# A nanobody against an HPr domain protein from Solirubrobacterales

The starting design is a 124-residue nanobody (VHH) that meets its target, an HPr domain-containing protein from Solirubrobacterales, mainly through CDR2 and CDR3. The structures are models, and every statement about binding comes from a predicted score for the interface, with nothing measured.

Target sequence: MSNDVPMMCSLSAGDLRVRLAEMADLGRTALQTTRIEPLQAQLRFAAGAGVRDRVDAIVVAEAQCCSFLEMRATAEPDTVVLTIDARAGAEVVLAGLVDAFRGEPPTS

Starting nanobody: QVQLVESGGGLVQPGGSLRLSCAASGFTSRIKTMAWFRQAPGKEREGVSWLLPGLAIATYVDSVKDRFTISRHNANNTVYLQMNMLKPEDTAIYYCAALFRLAVFEDPEKYDYWGQGTQVTVSS

Here is the predicted structure of the unmutated complex.
């Protein structure tokens, strides 16, 4: 029985550091608002050169790591909206993913 | 305050397996990164594996990749390190550590909380 092994993806330390930095940078430079409920979050990013592509890349990368989240990016005038839906039991993963976008700016 | 308590260490033959546990209590909702470190006799404490439970992502140093698996049980704030194909060079005291940031720090001085350690000995 493997009931004590949660669903989890493994990355090299280097790839993980790049993922964390990209999420934090995108949040610092483009994130406007977040709406967070236990099983759904919406993050709104200012539209700009490359922002949609960066959000899409994160959606693809997270889909490879976590099947309990459904992520989709949609465009509105001037914003890119990332919607994240979580299955029951994945509330912590949803909150952690939102927190990765809310990371503190690098110390200058 | 966070308290971390390791268990599961012991003596095992080369090629064997052990599973370490790290039970966390206190302000566990603030923990963003859990890590296992180890310290062999005469050596400095070194990182082994990191778990970022809020991202469902784990990482490992190269020397244990494919042999060790870090995981967390959802219900009980316990992190596990499954150690397979153990070698004599894995002999060390293994420590659980916690951090209130999303980061993979190899420097032990960056970590806020530590357990007491559990001894793993791999010997014929």
């Amino acid at each position: 029985m493997s009931n004590d092994v949660p669903m989890m993806c493994s990355l090299s330390a280097g790839d993980l550091r790049v993922r964390l930095a990209e999420m934090a940078d995108l949040g610092r430079t483009a994130l406007q608002t977040t709406r967070i409920e236990p099983l759904q979050a919406q993050l709104r990013f200012a539209a700009g050169a490359g922002v949609r592509d960066r959000v899409d890349a994160i959606v693809v990368a997270e889909a490879q790591c976590c099947s309990f989240l459904e992520m989709r990016a949609t465009a509105e005038p001037d914003t890119v909206v990332l919607t994240i839906d979580a299955r029951a039991g994945a509330e912590v993963v949803l909150a952690g993913l939102v927190d990765a976008f809310r990371g503190e700016p690098p110390t200058s | 305050q966070v308290q971390l308590v390791e268990s599961g260490g012991g003596l095992v033959q080369p090629g064997g397996s052990l599973r370490l546990s790290c039970a966390a209590s206190g302000f566990t909702s603030r923990i963003k990164t859990m890590a296992w470190f180890r310290q062999a006799p005469g050596k400095e404490r070194e990182g082994v594996s990191w778990l970022l439970p809020g991202l469902a992502i784990a990482t490992y140093v190269d020397s244990v990749k494919d042999r060790f698996t870090i995981s967390r049980h959802n219900a009980n704030n316990t992190v596990y390190l499954q150690m397979n194909m153990l070698k004599p060079e894995d002999t060390a005291i293994y420590y659980c550590a916690a951090l209130f940031r999303l980061a993979v720090f190899e420097d032990p001085e960056k970590y806020d909380y530590w357990g007491q350690g559990t001894q793993v000995t791999v010997s014929s």

Numbering runs sequentially along each chain, without an antibody scheme. In CDR2, A56 and A58 pair backbone to backbone with the target strand carrying C9 and L11, and T59 hydrogen-bonds to the backbone of target L11 and A13. Binder L51 rests on target M8, while L52, L55 and I57 cover a hydrophobic surface that includes target L16, L20 and L97. From CDR3, L102 touches target A100, V104 lies against L16 and R17, and E106 forms a salt bridge with R17. CDR1 adds a salt bridge from K32 to target D99.

Each trial makes one swap in the nanobody and is compared with the parent sequence, meaning the best design up to that point.

## CDR2 beside target L16

Trial 1, L52K, is predicted to impair binding severely. The original leucine sits against the target's helical L16 and L20, and with lysine the model finds no reliable way to dock the nanobody. Burying a charge among leucines is a likely cause.

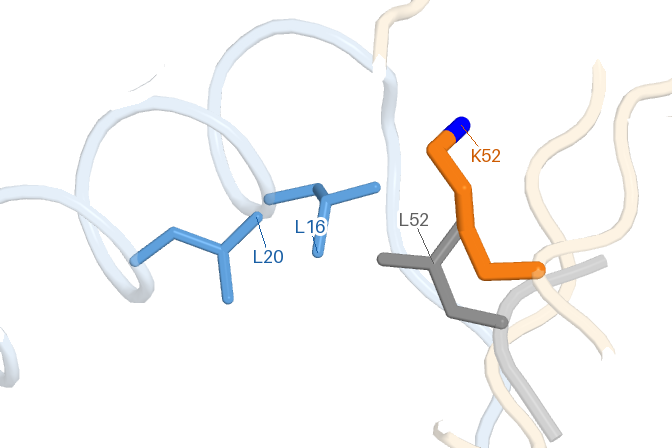
L52K beside target L16 and L20, with the old side chain in gray, the new one in orange and target residues in blue. These views use one predicted model apiece and draw its polar contacts as dashes; the description keeps to bonds found in a majority of the models.

In trial 2, I57T leaves the score essentially level. Threonine keeps the isoleucine's contacts with target L11 and L16 and adds C9, while binder L55 picks up L20. This site appears to tolerate a smaller, more polar residue, but with no clear gain the parent sequence stays.

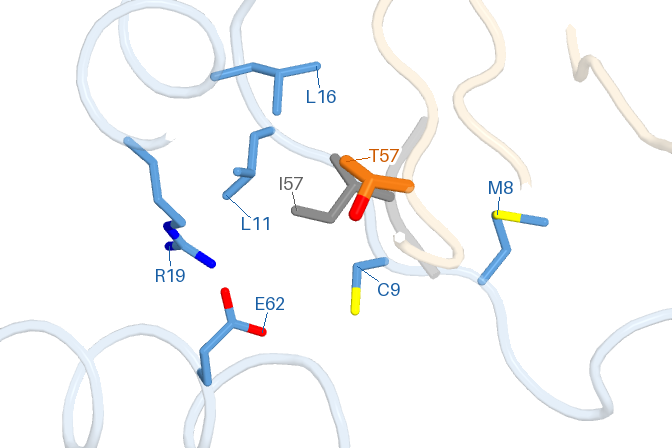
I57T, shown with target C9, L11 and L16.

Predicted affinity rises with I57M in trial 3, and the swap is carried forward. Methionine retains the contact with target L16 but gives up L11, so the contacts alone do not explain the gain. Its flexible, unbranched chain may fit between strand and helix more easily than the beta-branched isoleucine or threonine.

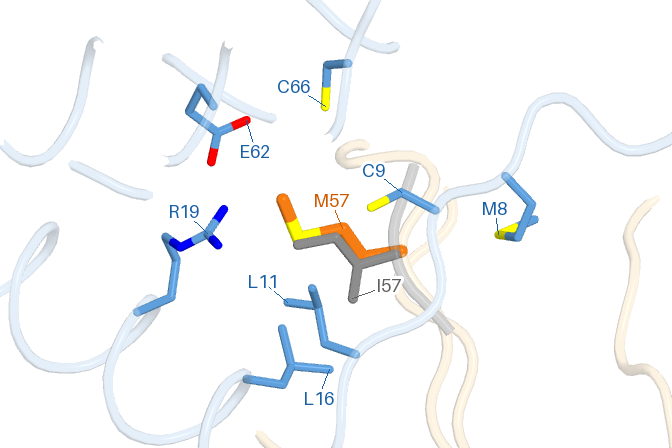
I57M among target residues including L11, L16 and R19.

## CDR3 and CDR1 around target D99

Trial 4 tests L102Y, which is computed to be favorable and joins I57M in the parent sequence. Where leucine touches only target A100, tyrosine spans L20, D99 and A100 and hydrogen-bonds to the backbone of G96. A ring with a polar tip plausibly suits this spot, where hydrophobic surface borders polar groups.

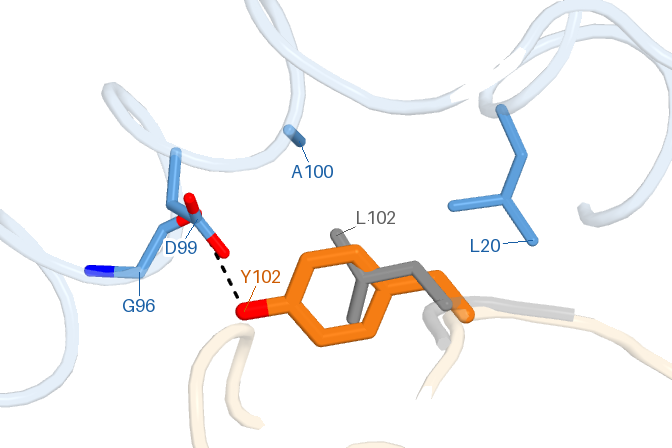
L102Y with target L20, G96, D99 and A100.

K32E, in trial 5, is expected to hurt. The salt bridge to target D99 gives way to two negative charges close together, and binder L55 loses its contact with G96. Repulsion is the natural reading, and lysine is retained.

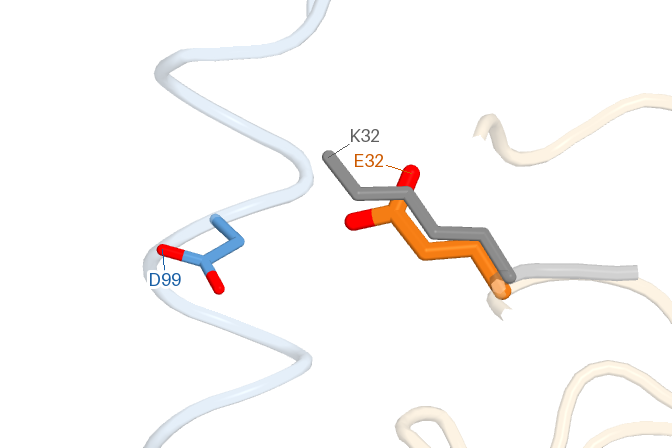
K32E opposite target D99.

## CDR2 along the target strand and helices

Trial 6 introduces L55F, and predicted affinity falls sharply. In the parent sequence, L55 nestles against target G96, L97 and A100, all in a helix. The phenylalanine variant yields no trustworthy complex, perhaps because the rigid ring needs more room than this surface offers.

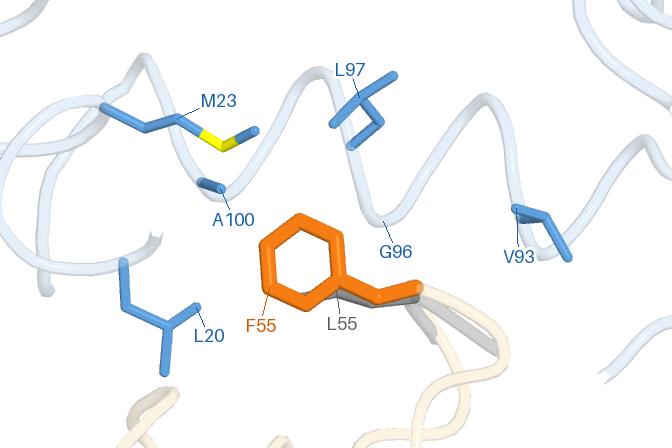
L55F near target L20, G96, L97 and A100.

A56I in trial 7 is far inferior by the score. The parent's alanine touches target F68 and V93 while its backbone bonds to C9. Isoleucine keeps F68 and V93 and reaches V5 and C66 as well, but the bond to C9 disappears and binder A58 comes away from M8. The added bulk seems to disturb the strand pairing, at a cost the new contacts do not repay.

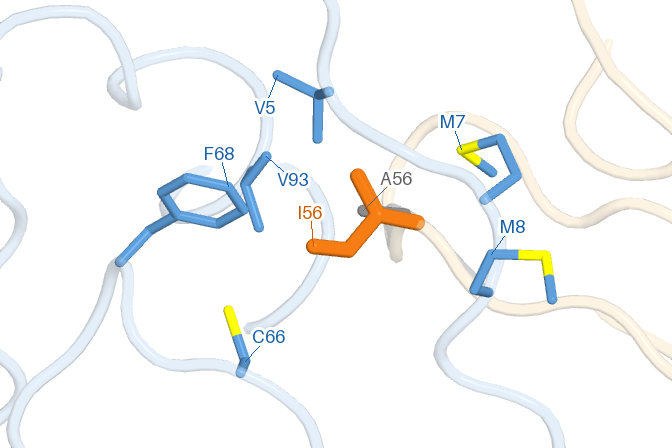
A56I with target V5, C66, F68 and V93.

With L51F in trial 8, the prediction hardly moves. Both side chains lie on M8, in a target loop, and the ring finds no further partner. Leucine stays.

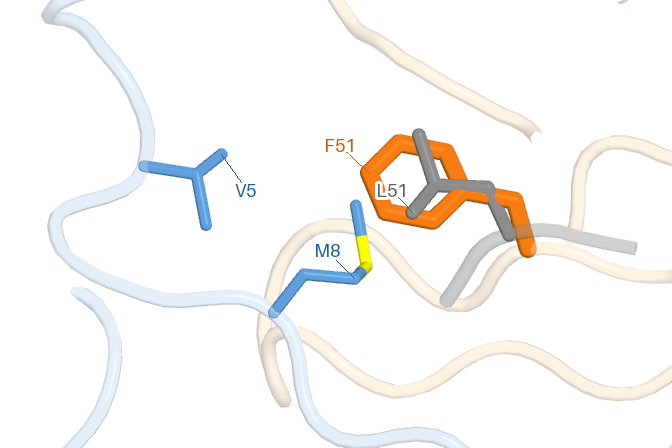
L51F next to target V5 and M8.

Trial 9, M57V, is computed to be strongly unfavorable. Valine still touches target L16 and binder Y102 gains a contact with G96, but binder A58 loses M8. All the beta-branched residues tried here trail methionine, which supports a preference for an unbranched chain. The contacts do not settle why valine costs so much when the similarly shaped threonine matches isoleucine.

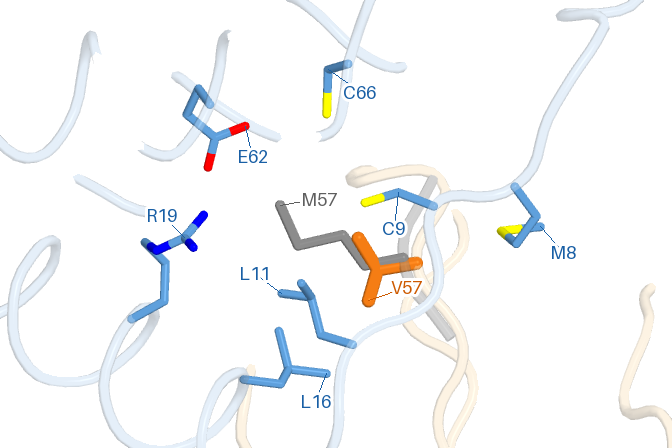
M57V, drawn with target M8, L11 and L16.

In trial 10, A56G is predicted to impair binding. The backbone bond to target C9 survives, but removing the methyl group removes the contacts with F68 and V93. Glycine may also loosen the paired segment. Alanine appears to fill a small space that is costly either to empty or to crowd.

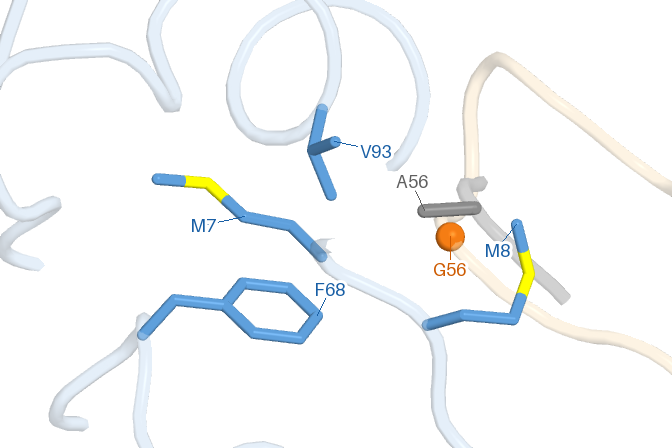
A56G beside target M8, F68 and V93.

## The rim and center of the CDR2 contact

G54L, the swap in trial 11, is superior by the score and enters the parent sequence alongside I57M and L102Y. In the parent going into this trial, G54 only grazes target V92, V93, G96 and L97, and leucine does no more. The visible difference lies elsewhere, as binder Y102 gains a hydrogen bond to target D99. The benefit may be indirect, since replacing glycine restricts a loop's backbone, but local contacts do not account for it.

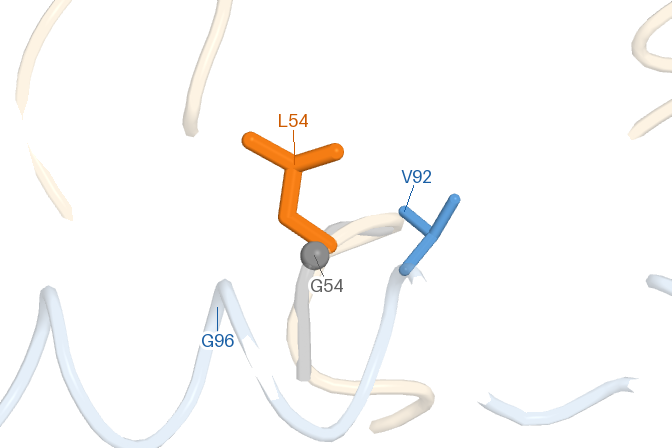
G54L near target V92 and G96.

Trial 12 tries L52N, which is expected to hurt a great deal. Asparagine is close to leucine in size and carries no charge, yet no dependable binding mode emerges. Taken with L52K, this suggests that target L16 and L20 need a nonpolar partner, and that even a neutral polar group is a poor fit.

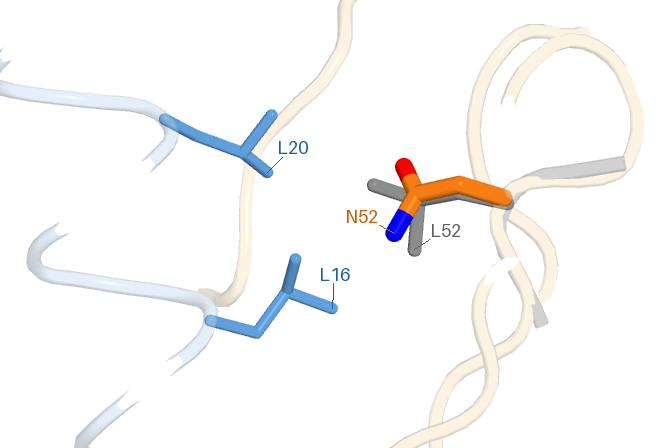
L52N facing target L16 and L20.

Predicted affinity falls steeply with T59E in trial 13. Threonine hydrogen-bonds to the backbone of target L11 and A13 and fits against A13 and L16, where the strand leads into a helix. With glutamate, the placement of the nanobody becomes uncertain. A long, charged side chain probably cannot reproduce such close-range bonding and packing.

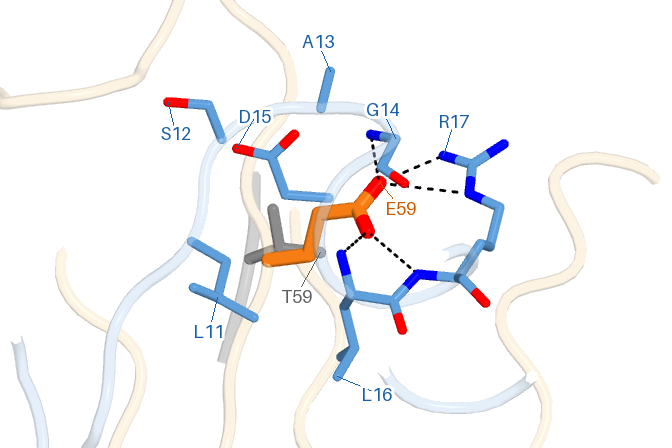
T59E by the target segment that includes L11, A13 and L16.

Trial 14, A56Q, is inferior by the score. Glutamine preserves the backbone bond to target C9 and the contact with V93, adds M8 and hydrogen-bonds to the backbone of P6, but it loses F68. The milder penalty compared with isoleucine may reflect the intact strand pairing. Even so, the new hydrogen bond is not enough to displace alanine.

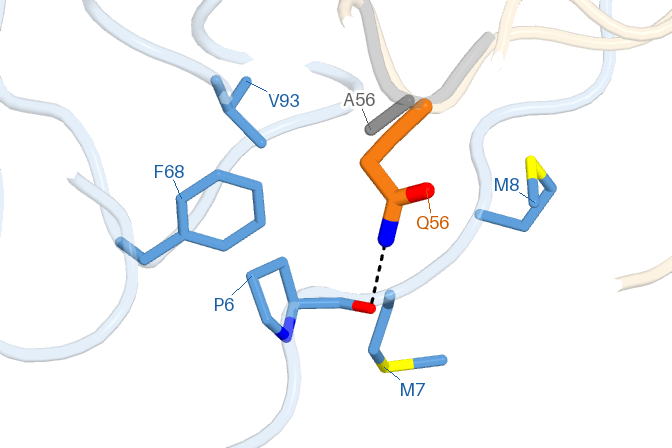
A56Q with target P6, M8, F68 and V93.

L51W is computed to be unfavorable in trial 15. Tryptophan touches target M8, just as leucine and phenylalanine do, so the contacts offer no explanation. The site may accommodate a single ring but not the bulkier indole.

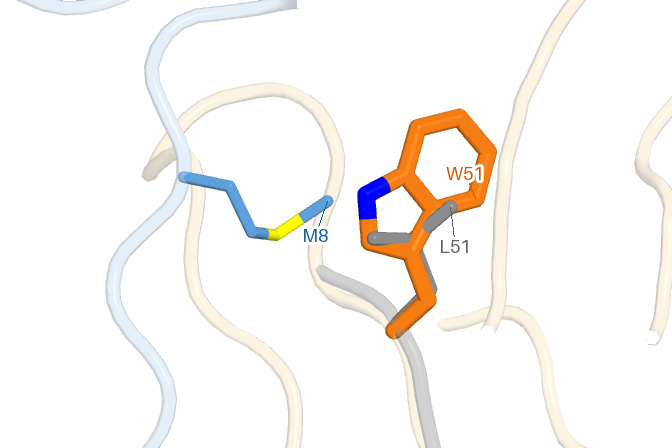
L51W against target M8.

In trial 16, L54Q makes no appreciable difference to predicted binding, and the parent sequence keeps leucine. Glutamine skims the same target residues, V92, V93, G96 and L97. That a polar side chain does about as well suggests the earlier gain owes more to replacing glycine than to hydrophobic packing.

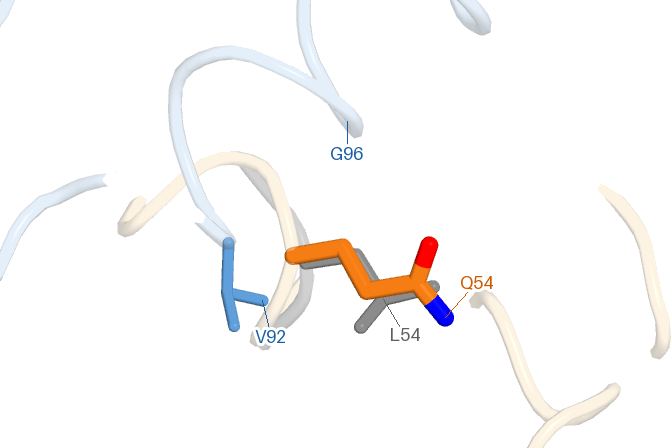
L54Q near target V92 and G96.

Trial 17, L55V, is predicted to impair binding and is not kept. The shorter valine holds on to target G96 and L97 but no longer reaches A100, and a new contact between binder M57 and target R19 does not compensate. With phenylalanine also disfavored, leucine seems to have the reach this site needs without excess bulk.

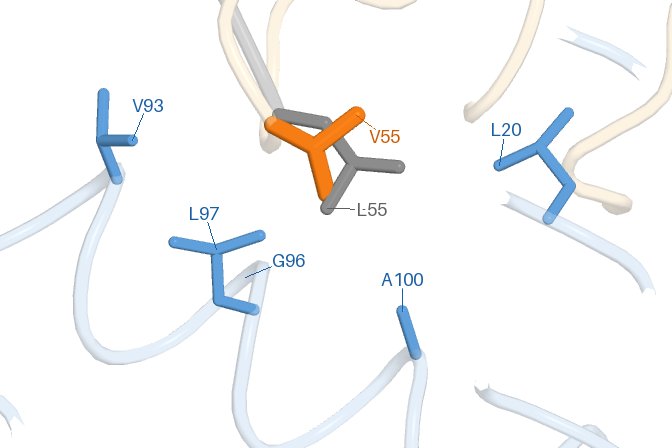
L55V with target G96, L97 and A100.

## The final interface

The best design overall is G54L/I57M/L102Y. It is far superior to the starting design by the score, and its interface is modelled with confidence.

Final nanobody: QVQLVESGGGLVQPGGSLRLSCAASGFTSRIKTMAWFRQAPGKEREGVSWLLPLLAMATYVDSVKDRFTISRHNANNTVYLQMNMLKPEDTAIYYCAALFRYAVFEDPEKYDYWGQGTQVTVSS

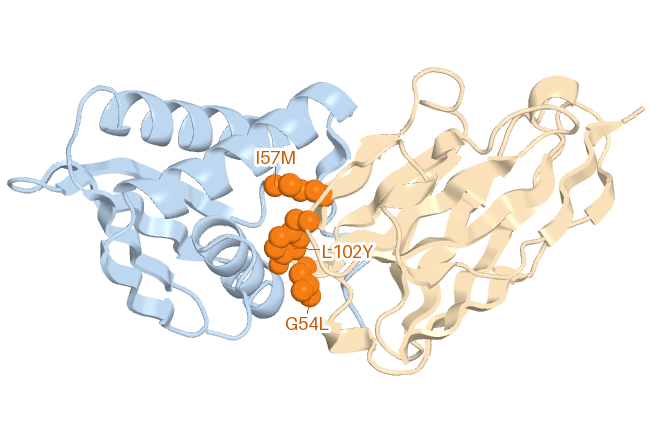
The whole final complex, with the target in pale blue, the nanobody in pale orange and the side chains that differ from the start as orange spheres.

The predictions favor a binder that pairs its CDR2 backbone with target C9 and L11 and covers the neighboring helices with closely fitted hydrophobic side chains. That means leucine at 52 for target L16 and L20, leucine at 55 for G96, L97 and A100, and flexible methionine at 57 for L16. Small residues complete the fit, with alanine at 56 against target F68 and V93, and threonine at 59 bonding to the target backbone.

Around this core, the models favor tyrosine at 102, which both packs and hydrogen-bonds, and a positive charge at 32, where lysine ends up bridging target D99 and E104. Binder V104 and E106 keep their contacts with target R17, though neither is varied. The edges allow more freedom, with leucine or phenylalanine at 51 and leucine or glutamine at 54.

The changes to avoid, on these predictions, are polar or charged residues at 52, glutamate at 32 or 59, valine at 57, tryptophan at 51, and side chains larger or smaller than leucine at 55 and alanine at 56.